Interviewer: The target is a bacterial acyl carrier protein: MNNDVFEKVQAIIVEQFEKDPQEVTRDKLLVEDLELDSLDMFDFVCALEKEYDFHFEREMGSSVGTVGDIVEQLEQHLSK

The starting nanobody, numbered sequentially, is: QVKLQESGGGLVQPGGSLRLSCASSVPLFILNVVGWYRQAPGKQRELVAGINRGSRTRYADSVKGRFTISRDDAKNTVFLQMNSLTTEDTAVYYCNALRLIPGGFLRYWGQGTQVTVSS

In silico complex, binder last:
């Protein structure tokens, strides 16, 4: 099983928002659990788009709530 | 359906200024953050600036002190004032928005406006 995408997403969240790595798990809600405010979310989304050289389309973002949801969408994008 | 429309791009000489506008089809208070990305030929898209509903702002390091993002809620429009432009600022500039919803977010993009800085 490839955890490379999860580990990269986790590292971004830990570094940018000074979170405990052990508290950043796939089931955590980005806003409600990790307490990212609107500008944090904006920065986070921008960092992901830069890391993987793509942008979230309107429809891709409509069901994203947890760290795991983001990872799954990124993995789908990378596997085409 | 949220639509974002950019305007104000064009050709300008180095050292010059441009003001970009992003008109929203919905009241700005519906959108948690509105901002600008840019993409130069052969480069990745990069964040330029963002502004939230409380008028807090964020800028990329490369534009701090030269660019100013602002909003006019009565006009449903976000502006990017770009001063002291250099050829490295040449890019397509995209307005974009983030709307937070329970359990997630929605992302909106404009079509882009070309900014060309050339002597």
């Amino acid at each position: 099983m490839n955890n490379d995408v999860f580990e990269k997403v986790q590292a971004i969240i830990v570094e940018q928002f000074e979170k405990d790595p052990q508290e950043v798990t796939r089931d955590k809600l980005l806003v409600e659990d990790l307490e990212l405010d609107s500008l944090d979310m904006f920065d986070f989304v921008c960092a992901l788009e830069k890391e993987y050289d793509f942008h979230f389309e309107r429809e891709m973002g409509s069901s994203v709530g947890t760290v795991g949801d983001i990872v799954e969408q990124l993995e789908q994008h990378l596997s085409k | 359906q949220v639509k974002l429309q950019e305007s104000g791009g064009g050709l300008v000489q180095p050292g010059g200024s441009l003001r970009l506008s992003c008109a929203s089809s919905v009241p700005l208070f519906i959108l948690n953050v509105v901002g600008w990305y840019r993409q130069a030929p052969g480069k990745q898209r990069e964040l330029v600036a963002g502004i939230n509903r409380g008028s807090r702002t964020r800028y990329a390091d490369s534009v701090k002190g030269r660019f100013t993002i602002s909003r006019d809620d009565a006009k449903n429009t976000v502006f990017l004032q770009m001063n002291s432009l250099t050829t490295e600022d040449t890019a397509v500039y995209y307005c974009n928005a983030l709307r937070l919803i329970p359990g997630g977010f929605l992302r909106y993009w404009g079509q882009g406006t070309q900014v060309t800085v050339s002597s």

Designer: All structures and binding outcomes here are predicted from modeled complexes, not measured.

Interviewer: What does G35M+L100I+L106N do to the nanobody?

Designer: G35 grazes target F42, L100 packs against S38 and M41, and L106 brushes target R58 and S62. The variant is far inferior by the score. No reliable pose emerges, and no single mutation can be blamed.

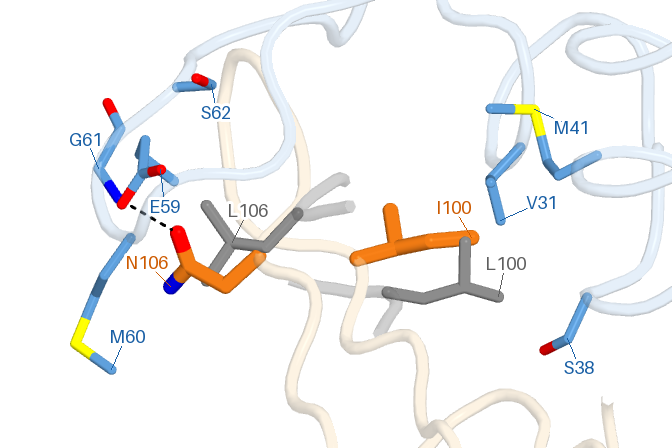
L100I and L106N near target S38, M41 and S62, with old side chains gray, new ones orange and target residues blue. Dashes in these pictures mark polar contacts in a single prediction; the text follows the consensus of the predictions, so the two can differ.

Interviewer: And N52Q+L106S+Y108D?

Designer: N52 rests on target L39, L106 is as before, and Y108 lies against target R58. This is a predicted loss. Without a dependable pose, the cause stays open.

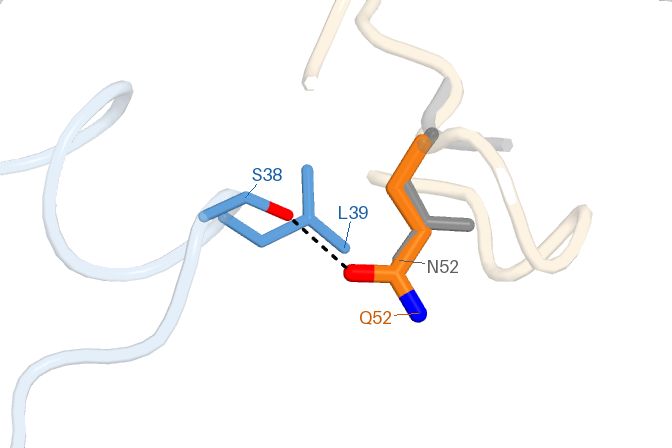
N52Q beside target S38 and L39.

Interviewer: What about G103Y alone?

Designer: This CDR3 glycine makes a backbone hydrogen bond with target G65. Tyrosine brings a predicted gain, and the variant becomes the parent. Y103 packs on target L29, binder I101 reaches S62, and F105 bonds to G61 through the backbone. Replacing flexible glycine may steady the loop.

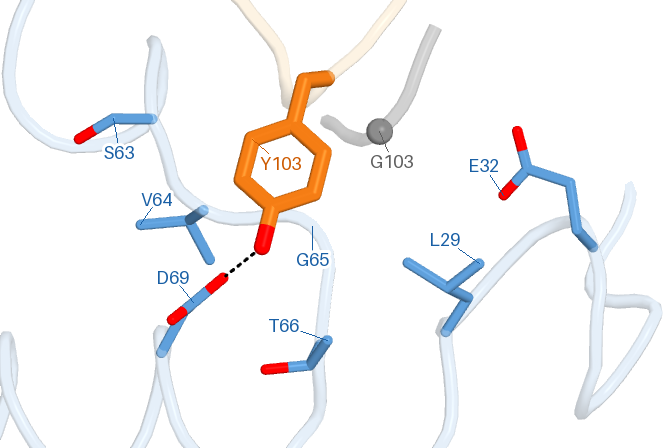
G103Y near target L29, V64 and G65.

Interviewer: Next door, G104S?

Designer: G104 skims target G61, S62, V64 and G65. The predicted loss is large. Serine makes only faint contacts, while binder Y37, N96 and I101 lose their holds on E49, F42 and S62. The loop may need a backbone shape that glycine adopts most easily.

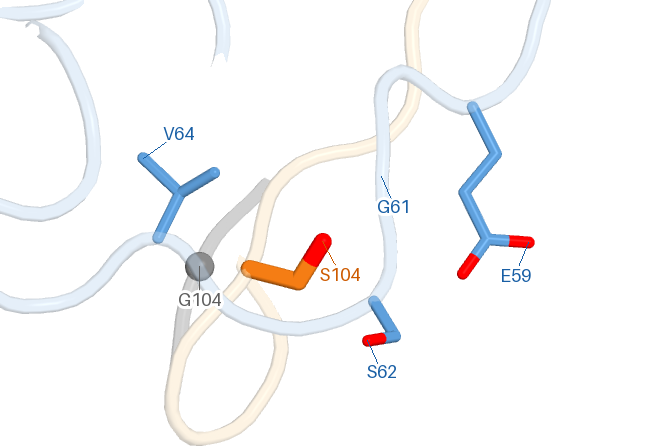
G104S near target G61, S62 and V64.

Interviewer: How does N52D fare?

Designer: N52, in CDR2, leans on target L39. The score is essentially level, so the parent stays. Aspartate only grazes S38 and L39, but binder N32 picks up S38 and framework Q44 bonds to target D53, perhaps compensating.

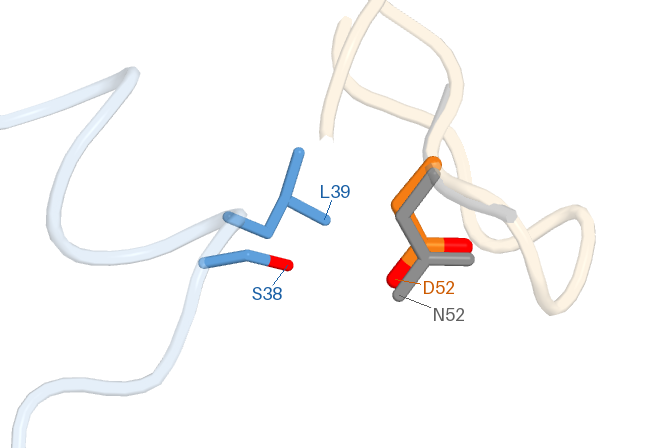
N52D beside target S38 and L39.

Interviewer: And Y103R?

Designer: Y103 sits against target L29. The prediction hardly moves, and tyrosine stays. Arginine also reaches L29 and adds backbone bonds to V64 and G65, suggesting that an aromatic ring is optional.

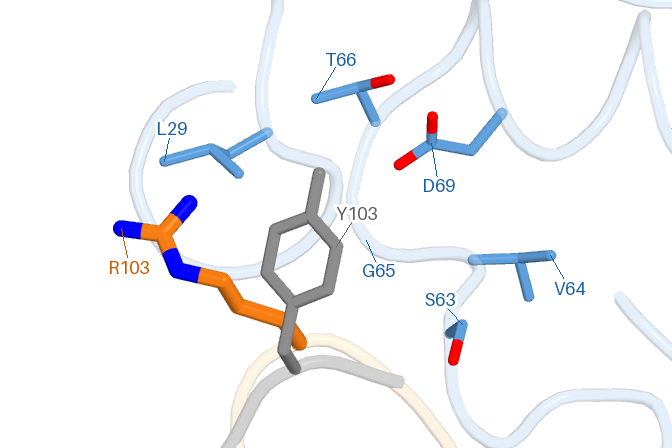
Y103R near target L29, V64 and G65.

Interviewer: What comes of G50N+L100V+Y103N?

Designer: G50 lightly touches target L39 and F42, L100 covers S38 and M41, and Y103 meets L29. By the score, this is far inferior. No trustworthy pose forms. Shortening L100 could weaken packing on M41, though that effect is not isolated.

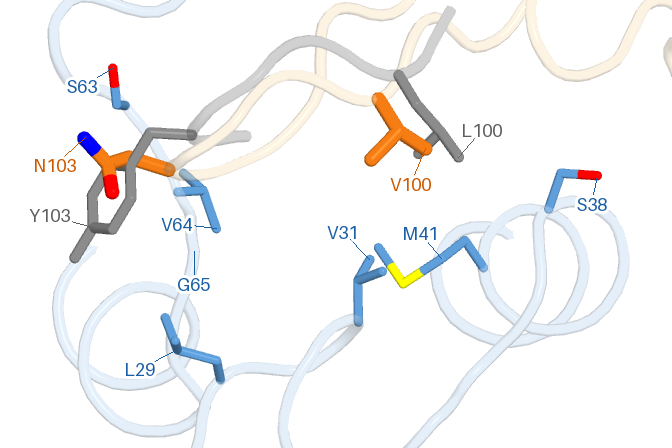
Y103N and L100V near target L29, S38 and M41.

Interviewer: And G54E+I101P+Y103H?

Designer: G54 has no lasting target contact, I101 packs on target S62, and Y103 on L29. A predicted loss follows. Histidine makes backbone bonds with S63 and V64, but neither E54 nor P101 engages the target. Proline may distort CDR3, or glutamate may be unwelcome near an acidic protein.

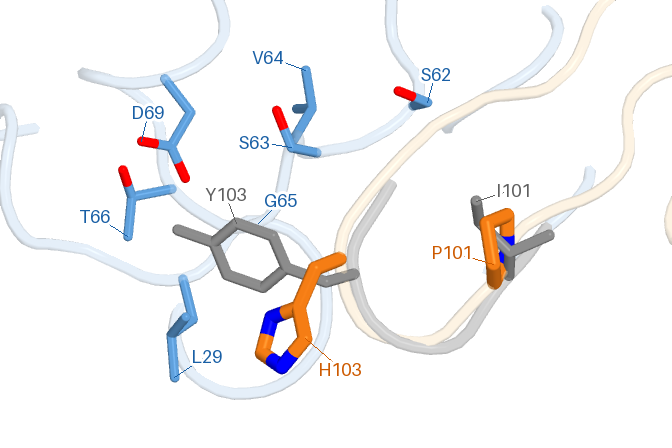
Y103H and I101P near target L29, S62, S63 and V64.

Interviewer: What happens with G50K+L100A+L106F?

Designer: G50 borders target L39 and F42, L100 lies on S38 and M41, and L106 now packs against S62. The result is a large predicted loss. The pose is uncertain; lysine might crowd F42, and alanine might leave M41 uncovered.

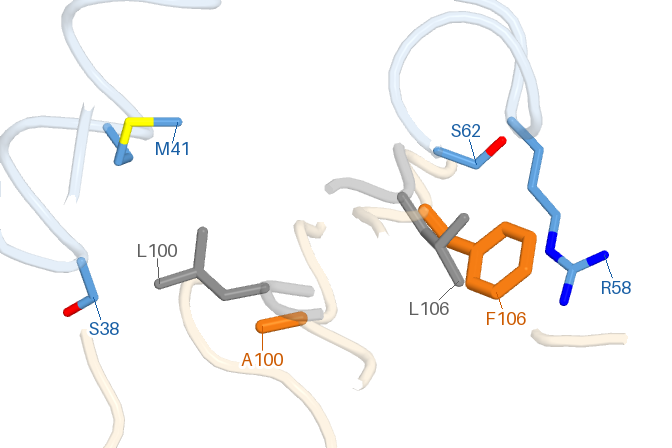
L106F and L100A, laid onto the parent's pose, near target S38, M41, R58 and S62.

Interviewer: And G50S+R99Q+L106F?

Designer: G50 and L106 start from those same contacts, while R99 has no steady partner. This variant is superior by the score and becomes the parent. S50 packs on target F42, F106 spans E59 and S62, and the nanobody's first two residues bond to target R58. Q99 stays unengaged. Serine may fill a small gap while the ring covers more surface, but the credit cannot be divided.

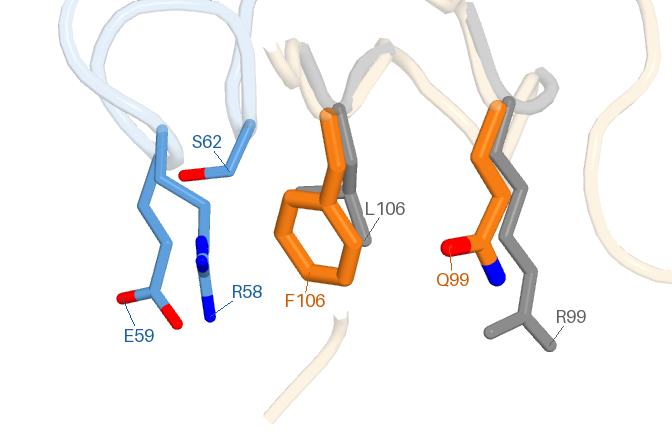
L106F and R99Q near target R58, E59 and S62.

Interviewer: How about I51F+G104A+F105H?

Designer: I51 grazes target L39, and G104 skims G61, S62 and V64. F105 packs among V45, F56, G61 and V64, with backbone bonds to G61 and S62. The variant scores as far inferior. No convincing pose remains. Polar histidine probably suits that greasy patch poorly, and losing G104 may suffice by itself.

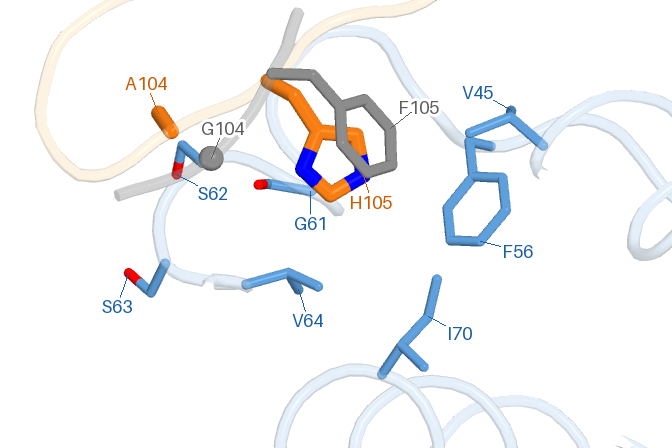
F105H and G104A, laid onto the parent's pose, near target V45, F56, G61 and V64.

Interviewer: What does N32D+N52D+F106W give?

Designer: N32, in CDR1, brushes target S38. N52 bonds to S38 and packs on L39, and F106 covers E59 and S62. Together they yield a predicted gain and the next parent. D32 still brushes S38, and D52 keeps only L39. W106 packs on target R58 and hydrogen-bonds to S62, while binder L98 reaches V45 and F105 reaches I70. Tryptophan offers both a broad ring and a hydrogen-bond donor, a plausible but unseparated contribution.

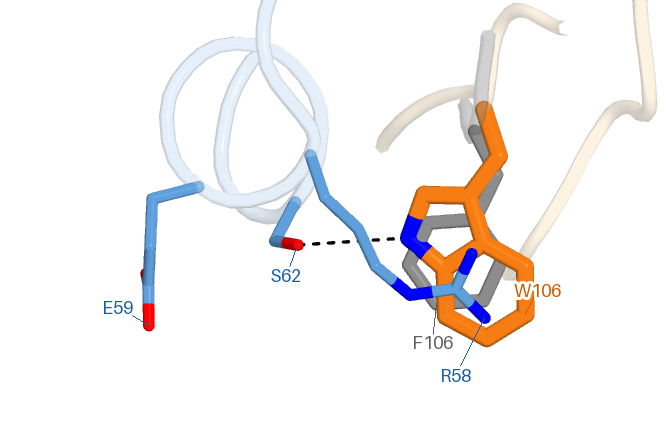
F106W near target R58, E59 and S62.

Interviewer: And W106Q?

Designer: W106 has those contacts with target R58 and S62. Glutamine is inferior by the score. It keeps R58 but loses the S62 bond, and binder L98 shifts from V45 to M41. The indole seems to bridge the two target residues better.

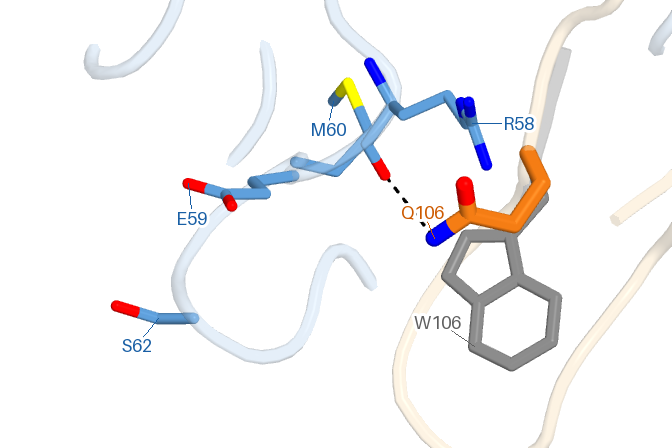
W106Q near target R58 and S62.

Interviewer: What about G104F?

Designer: G104 has only faint contact with target G61 and V64. Phenylalanine produces a large predicted loss. It packs on G61, S62 and S63, yet binder W106 and W109 lose their bonds to S62 and H55. Small and large replacements both fare badly, pointing again to backbone shape.

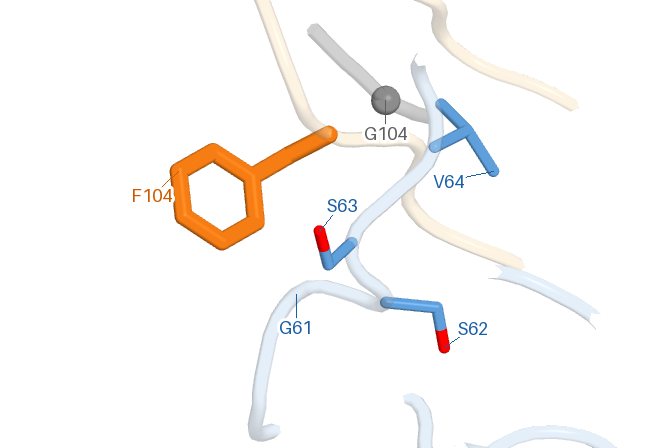
G104F near target G61, S62 and S63.

Interviewer: And Y103Q?

Designer: In this parent, Y103 bonds backbone to backbone with target V64. The two score about equally, so tyrosine remains. Glutamine preserves the bond, which needs no particular side chain.

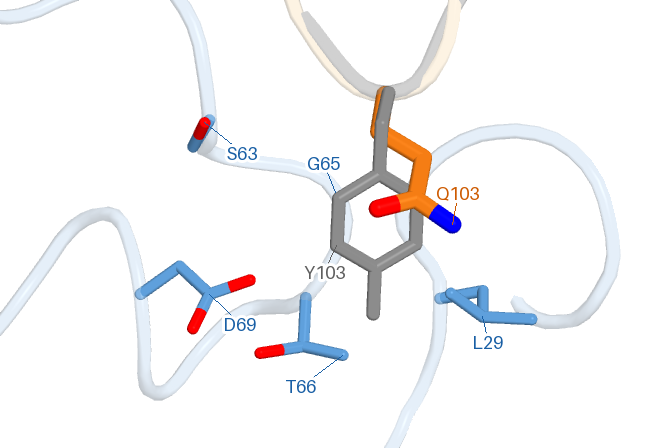
Y103Q near target L29, S63 and G65.

Interviewer: How does A97W+I101Y+F105Y turn out?

Designer: A97 grazes target F42, and I101 grazes G61 and S62. F105 nestles among M41, V45, F56, G61, V64 and I70. The predicted loss is steep. Y105 merely brushes G61, Y101 has no steady contact, and W97 hardly reaches F42. The added hydroxyl may fit the hydrophobic pocket poorly, though tryptophan's bulk could also displace the loop.

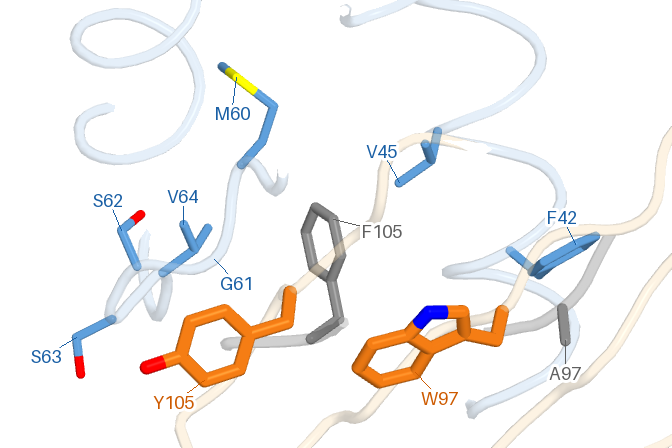
F105Y and A97W near target F42, V45, G61 and V64.

Interviewer: And R56F+P102A+Y108L?

Designer: Binder R56 forms a salt bridge with target D37 and packs on L39. P102 brushes S62, and Y108 brushes target R58. By the score, the variant is inferior. Binder F56 only grazes L39, and A102 and L108 have no steady contacts. Losing the charge pair probably matters, and removing proline may loosen CDR3.

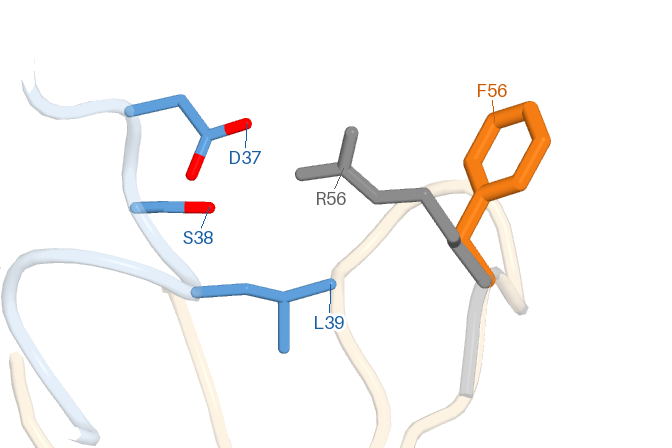
R56F near target D37, S38 and L39.

Interviewer: Which design is best overall?

Designer: It carries N32D+G50S+N52D+R99Q+G103Y+L106W and is far superior to the start by the score: QVKLQESGGGLVQPGGSLRLSCASSVPLFILDVVGWYRQAPGKQRELVASIDRGSRTRYADSVKGRFTISRDDAKNTVFLQMNSLTTEDTAVYYCNALQLIPYGFWRYWGQGTQVTVSS

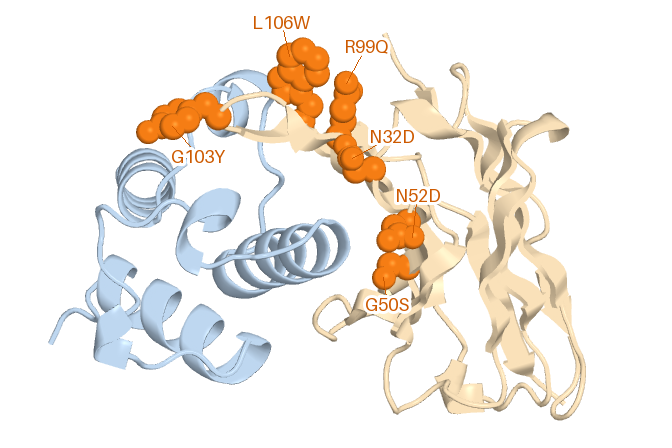
The final complex, with the target pale blue, the binder pale orange and side chains that differ from the start as orange spheres.

Interviewer: What does this target want from a binder?

Designer: The predictions favor a hydrophobic center with charged partners around it. Binder V33, L47, L98 and L100 cover the patch formed by target L39, M41, F42 and V45, and F105 fills the pocket lined by V45, F56, V64 and I70. Binder arginines answer the acidic residues: R56 pairs with D37, R58 with D40 and D43, R107 with E49, and R45 with D53.

They also favor glycine at binder position 104, tryptophan at 106 against target R58 and S62, and a small residue such as serine at 50. Position 103 accepts tyrosine, arginine or glutamine.

The clearest thing to avoid is replacing G104. Altering L100, making F105 more polar, enlarging position 50 beyond serine and removing the charge of R56 also accompany predicted losses, though only in combination with other mutations.